Target, a DUF5615 domain-containing protein from Acidobacteriota: MRVFLDACIDPRVSEAFSDHEVRTAVELGWQRLKDNALVALLQDQFDVLVTADQGFEHQQNLKTLRFGLLILHVQRNKVEFYRPLFGQMQAAVAQVKPGEVIHIYGTSGAPGIMRRA

Starting binder, a nanobody: QVQLQESGGGLVQAGGSLRLSCAASGTTLSRNTNGWYRQAPGKEREFVATILSSGSIYYADSVKGRFTISRDNAKNTVYLQMNSLKPEDTAVYYCAVLDSRRPGFMYWGQGTQVTVSS

Backbone model:
């Protein structure tokens, strides 16, 4: 899978996806793109967008997307809050389909809850 | 061997214009996504403009209406026409190609300096 980490996510989260081709927004210079330009670039280059932007799902026509969306809900944007969720992130990336949204919720010190939208 | 060669940078007065060129070899620009990026001292590299293989074009908000990306397929060259230049546009400008055969892999040029004086 070709995985894109949005700028709002601690780039060390890429560790969860070692079996995939992972790129970060900063690495590609995309950290300041408006959503319409970002979506257009992702359609041809990536299979999954990983973001913490909870509003993204409501701002896009999901039926037109050629990639899956993984939304992470954590207390703070630090890798230690994501690491308990790495197993769920790996499972979600392997199964999310184009136009589909998977939510992963973190709790302090405990494994998160995965929900499909 | 993909090679990208930028040209057309230089020193220009605020309000002036420059045209950047990026000649490509070892790849066909029309089959890939092409883009211009810039990096000012002490700042992260940022997106400026892109033209997709489909011909769709997107700009950063900071340059929209002032900059125009275009491509000449016969010359395998992508251009950035930069009008109404501001001191804030001062940066090294890089041409980039996103390789459709290796998703997420980008080829970069060496960059060309653009300096806009007030």
């Amino acid at each position: 899978m070709r995985v894109f980490l949005d700028a709002c996510i601690d780039p060390r989260v890429s560790e969860a996806f070692s079996d995939h081709e992972v790129r970060t927004a900063v690495e590609l210079g995309w950290q300041r793109l408006k959503d319409n330009a970002l979506v257009a670039l992702l359609q041809d280059q990536f299979d999954v967008l990983v973001t913490a932007d909870q509003g993204f799902e409501h701002q896009q026509n999901l039926k037109t997307l050629r990639f899956g969306l993984l939304i992470l809900h954590v207390q703070r944007n630090k890798v230690e809050f994501y690491r308990p969720l790495f197993g769920q992130m790996q499972a979600a990336v392997a199964q999310v389909k184009p136009g589909e949204v998977i939510h992963i919720y973190g709790t302090s010190g405990a494994p998160g809850i995965m929900r499909r939208a | 061997q993909v090679q990208l060669q930028e040209s057309g940078g230089g020193l220009v007065q605020a309000g002036g214009s420059l045209r950047l060129s990026c000649a490509a070899s070892g790849t066909t620009l029309s089959r890939n996504t092409n883009g211009w990026y810039r990096q000012a001292p002490g700042k992260e590299r940022e997106f400026v403009a892109t033209i997709l293989s489909s011909g769709s074009i997107y700009y950063a908000d900071s340059v929209k209406g002032r900059f125009t990306i275009s491509r000449d397929n016969a010359k395998n060259t992508v251009y950035l026409q930069m009008n109404s230049l501001k001191p804030e546009d001062t940066a090294v400008y890089y041409c980039a190609v996103l390789d459709s055969r290796r998703p997420g892999f980008m080829y970069w040029g060496q960059g060309t300096q653009v300096t806009v004086s007030s």

The site combines a target loop carrying G29, W30, Q31, L33 and K34 with helical residues including L28, N36, A37, A40 and L41, the loop residue Q45, and strand residues R2, E21 and R23. The binder's framework meets that first loop: Y37 lies against target G29 and W30, F47 against target L33, and D61 forms a salt bridge with target K34. CDR2 covers target A37 and A40, while CDR3 reaches target R2, R23, L28, W30 and Q45.

Numbering runs sequentially along each chain, not by an antibody scheme. Every structure and every effect on binding here is computed, not measured. Each variant is made from and compared with the baseline, the best design so far.

Q: Where does Y58F+L98I stand relative to the baseline in binding the target?

A: Behind it, by prediction. In the baseline, binder Y58 rests on target A37 and A40, and binder L98 on target W30 and Q45. The variant cannot be placed reliably, so its contacts are unknown. Isoleucine branches closer to the backbone than leucine and may fit less well, but this pair does not separate the two mutations.

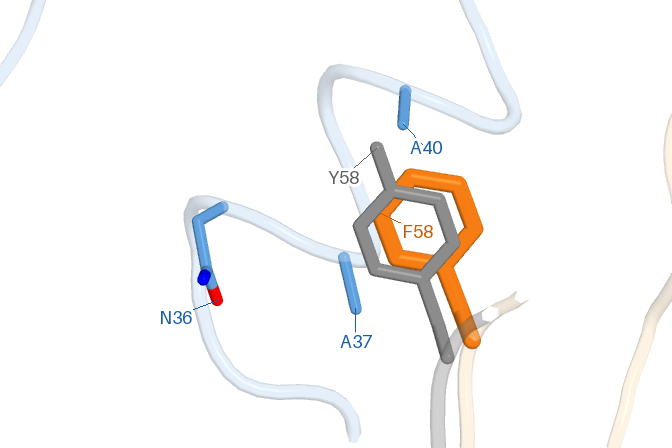
Y58F beside target N36, A37 and A40, with the old side chain gray, the new one orange and target residues blue. The close-ups each come from a single predicted structure, whose polar contacts are dashed; some don't hold up in repeat predictions, and the text doesn't count them.

Q: Tighter or looser binding after F105T+M106Q?

A: Much tighter, as modelled. Binder position 105 only grazes target R23, before and after. Binder M106 rests against target L28, whereas Q106 hydrogen-bonds to that residue's backbone. An amide on a side chain of similar length plausibly explains the gain, though T105 may contribute. Binder D61 loses its packing against target K34. Both mutations enter the baseline.

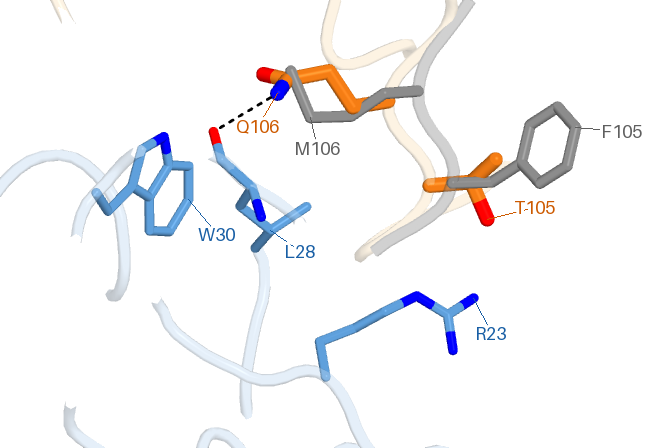
M106Q and F105T with target R23, L28 and W30.

Q: How would you characterise the effect of L52G+L98T on binding?

A: Strongly unfavourable: predicted binding suffers, and no dependable pose emerges. Binder L52 had covered target A40, and binder L98 target W30 and Q45. Glycine removes one side chain and threonine makes the other smaller and more polar, so lost hydrophobic contact is a likely cause.

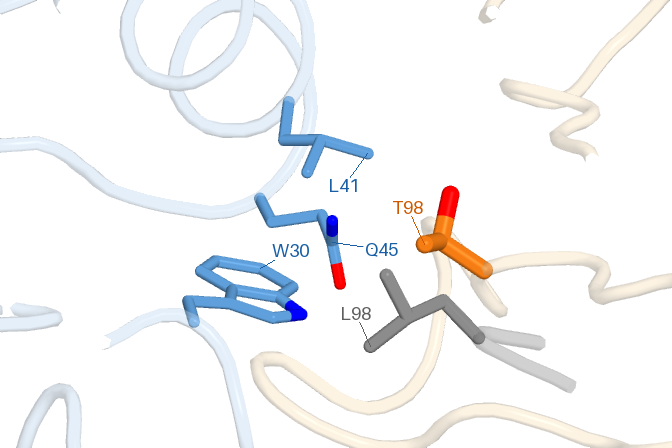
L98T with target W30, L41 and Q45.

Q: Is T28K+N34P+Y58F+R101L an upgrade over the baseline?

A: Yes, it's a predicted upgrade, and all four mutations are kept. Binder position 58 sits against target N36, A37 and A40 with either ring, and the other three positions make no lasting target contact before or after. The contacts do not explain the gain. Since F58 is acceptable here, suspicion for the earlier Y58F+L98I loss shifts toward L98I.

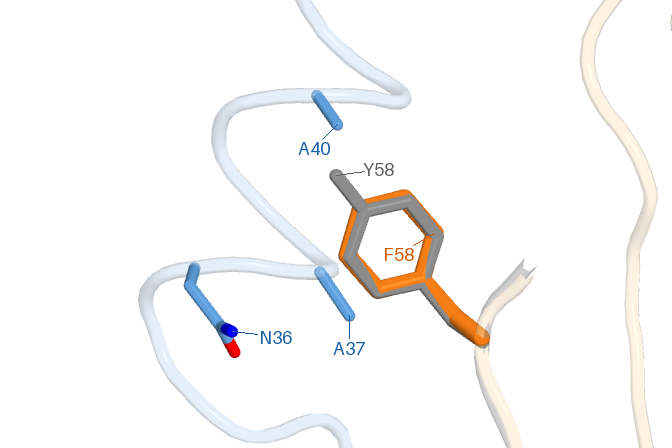
Y58F with target N36, A37 and A40.

Q: How does F58N+T105V change affinity for the target?

A: It is predicted to lower it sharply, leaving the binder's placement uncertain. Asparagine replaces the binder ring lying on target N36, A37 and A40, and a small polar group seems a poor cover for two alanines. Valine also removes the hydroxyl of binder T105 near target R23, so either mutation could be responsible.

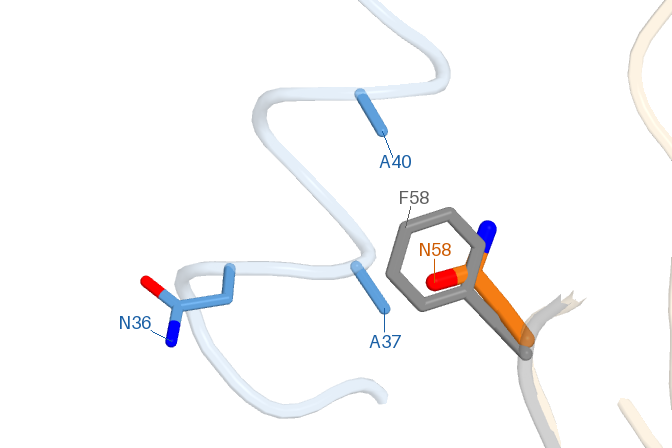
F58N with target N36, A37 and A40.

Q: Where does T50V+D99W stand against the baseline?

A: Far behind in predicted binding, with no trustworthy pose. Binder T50 had brushed target L41, and the backbone of binder D99 had hydrogen-bonded to target Q45. A bulky tryptophan might displace that stretch of CDR3, although T50V cannot be cleared.

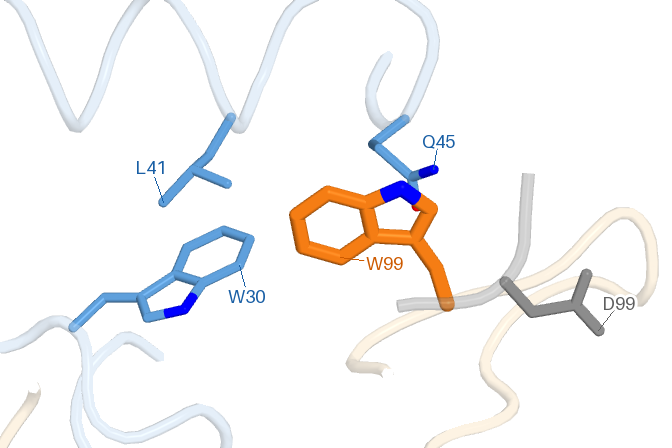
D99W, laid onto the baseline's pose, with target W30, L41 and Q45.

Q: Is binding tighter or looser after R31I?

A: Tighter, the prediction says, and I31 joins the baseline. Neither arginine nor isoleucine at this CDR1 position holds a steady contact with the target. The gain belongs to this mutation, but the contacts offer no reason for it.

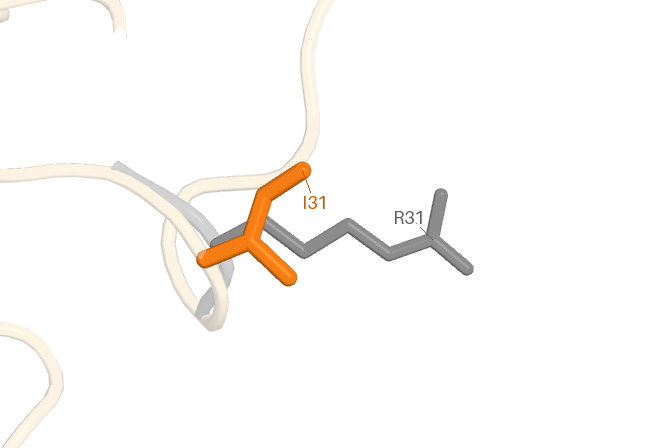
R31I, with no target residue close enough to draw.

Q: What is the effect of F58Y on binding?

A: Neutral: computed binding is about the same, and the baseline keeps F58. Both rings lie against target N36, A37 and A40. This suggests that the ring makes the useful contact and the hydroxyl matters little.

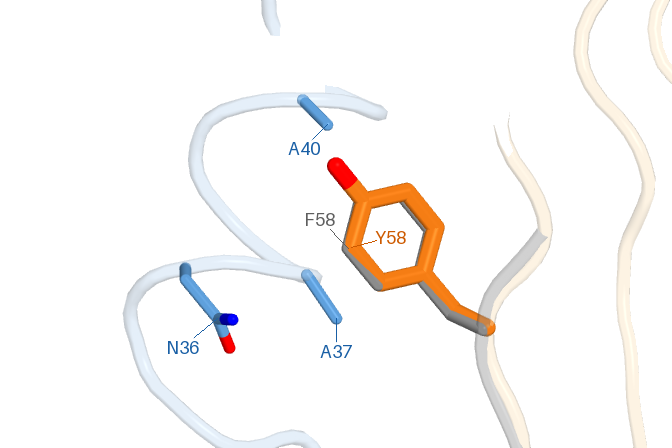
F58Y with target N36, A37 and A40.

Q: Is F58Y+T105Y an upgrade for binding?

A: No, it's a large predicted downgrade. Binder Y58 keeps target A37 and A40 but loses N36. Binder Y105 still skims target R23 but no longer Q45, and the backbone bond from binder D99 to target Q45 disappears. Because F58Y alone is neutral, T105Y is the likely cause, perhaps by shifting CDR3 to make room for its ring.

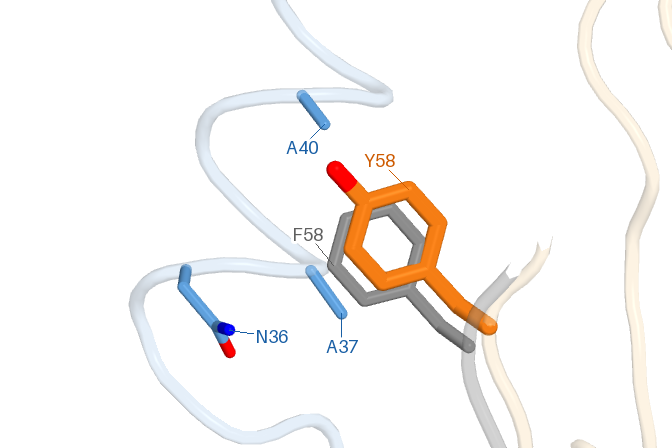
F58Y beside target N36, A37 and A40.

Q: How does K28T+S54D+S56E+F58Y change affinity?

A: It leaves predicted affinity about unchanged, and none of the mutations is kept. Binder positions 28, 54 and 56 have no persistent target contact in either form, and Y58 retains target N36, A37 and A40. Extra negative charge appears tolerable at these positions.

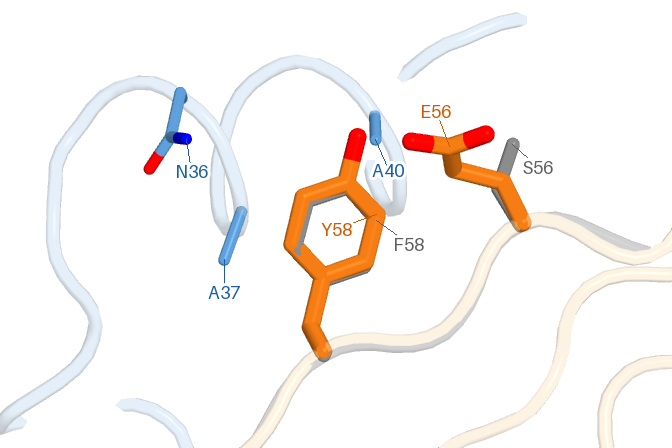
F58Y and S56E with target N36, A37 and A40.

Q: Where does T33M stand relative to the baseline?

A: Far behind, as computed. Binder T33 only just reaches target L41, and with methionine the complex has no convincing arrangement. The longer side chain may crowd the interface or the binder's own loops. A light contact need not mean there is room to spare.

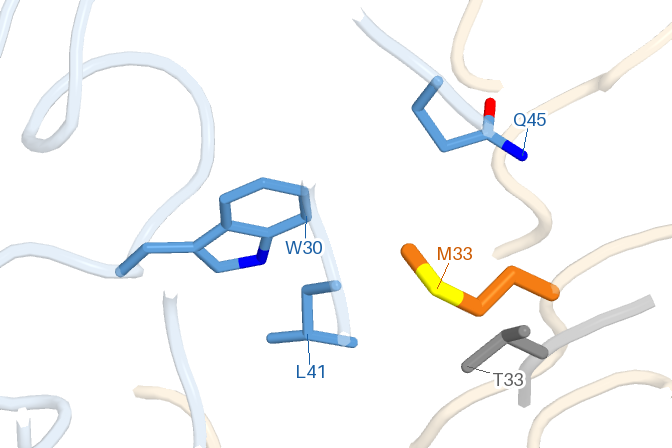
T33M with target W30, L41 and Q45.

Q: Tighter or looser after S100A?

A: Much looser, by prediction. Serine and alanine at binder position 100 both touch target Q45 only lightly, so the contacts leave the loss unexplained. One possibility is that the serine hydroxyl helps hold CDR3 in shape.

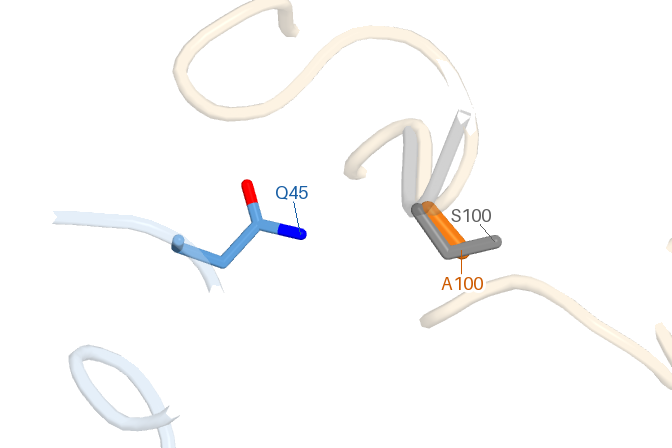
S100A with target Q45.

Q: How would you characterise T33I+S100N+P103S+G104S?

A: Strongly unfavourable for modelled binding, despite several new contacts. Binder I33 meets target L41 and Q45, while binder N100 and T105 hydrogen-bond to target Q45 and R23 respectively. Binder S104 keeps the backbone bond to target R23, contacts target R2 and F46, and bonds to the backbone of target Q45.

In exchange, binder position 103 leaves target R2 and Q45 for E21. Binder F58 loses target N36, binder D99 its bond to target Q45, and binder W108 its contact with target L28. The interface seems to rearrange into a poorer fit, though no single mutation can be blamed.

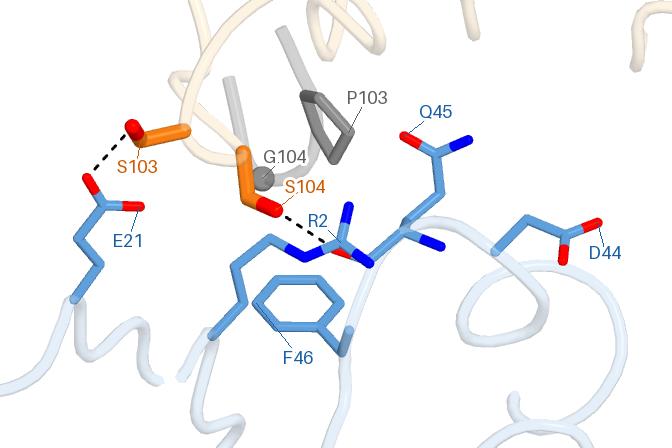
G104S and P103S with target R2, E21, D44, Q45 and F46.

Q: Is L52Q+G104S an upgrade over the baseline?

A: No, it's a steep predicted downgrade, without a reliable pose. Glutamine puts a polar group where binder L52 had covered target A40. Serine adds a side chain where the backbone of binder G104 had bonded to target R23 and Q45. Either could disturb the fit.

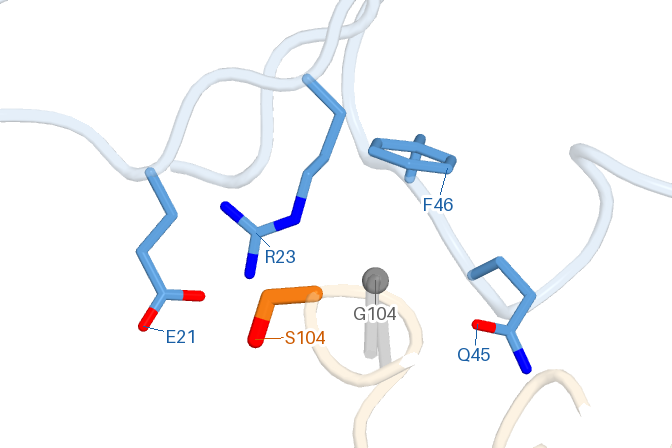
G104S, laid onto the baseline's pose, with target E21, R23, Q45 and F46.

Q: How does G104W change affinity?

A: It is expected to lower it greatly, and the binder finds no clear position. Glycine lets the binder's backbone approach target R23 and Q45 closely enough to hydrogen-bond. Tryptophan probably cannot be accommodated in that arrangement.

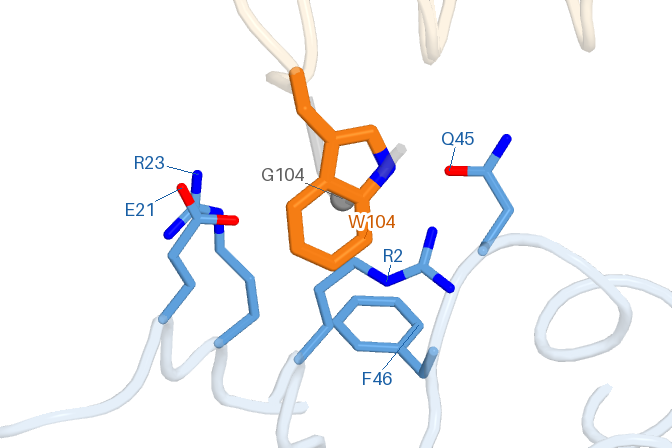
G104W, laid onto the baseline's pose, with target R2, E21, R23, Q45 and F46.

Q: Where does G104S alone stand against the baseline?

A: Far behind in the prediction, with no settled pose to show whether the bonds to target R23 and Q45 survive. Even a small side chain is costly, which suggests that this part of CDR3 depends on glycine's size or its unusual range of backbone angles.

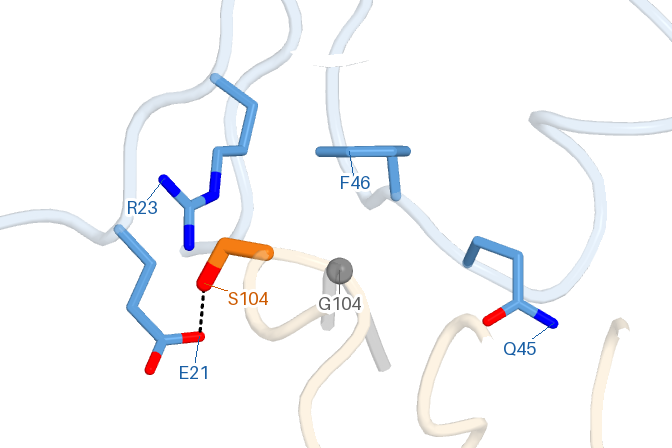
G104S with target E21, R23, Q45 and F46.

The best design carries T28K+R31I+N34P+Y58F+R101L+F105T+M106Q and is predicted to bind far better than the start, with a confidently modelled interface.

Its sequence: QVQLQESGGGLVQAGGSLRLSCAASGTKLSINTPGWYRQAPGKEREFVATILSSGSIFYADSVKGRFTISRDNAKNTVYLQMNSLKPEDTAVYYCAVLDSLRPGTQYWGQGTQVTVSS

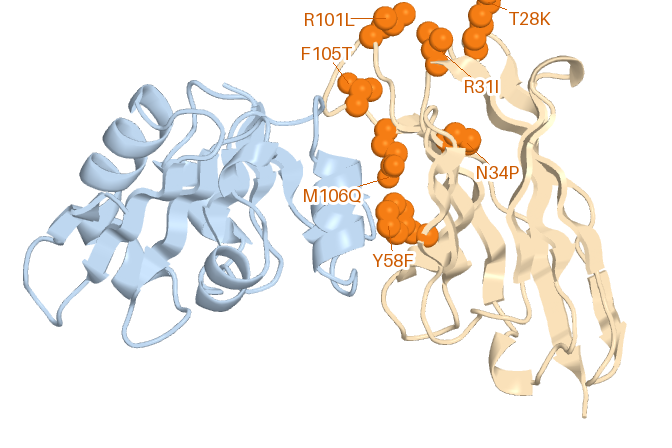
The final complex, with the target pale blue, the binder pale orange and side chains that differ from the start as orange spheres.

The predictions favour a binder that combines hydrophobic packing with backbone hydrogen bonds. Its framework holds the target's G29 to K34 loop through Y37, R45, F47 and D61, and target L28 through W108, although no variant tests these positions. For the target's N36, A37 and A40 patch, they favour an aromatic ring at binder 58, either phenylalanine or tyrosine. Leucine appears preferred at binder 52, on target A40, and at binder 98, on target W30 and Q45, though both are changed only in combinations.

In CDR3, the predictions favour glycine at 104 and serine at 100, with P103 against target R2 and the D99 backbone bonded to target Q45. They also favour the small, polar T105 together with Q106, whose amide reaches the backbone of target L28. Away from direct contact, they favour binder I31 and, as part of a group, K28, P34 and L101. They argue against a side chain at binder 104, bulk at 33 or 105, and buying new contacts at the cost of established ones.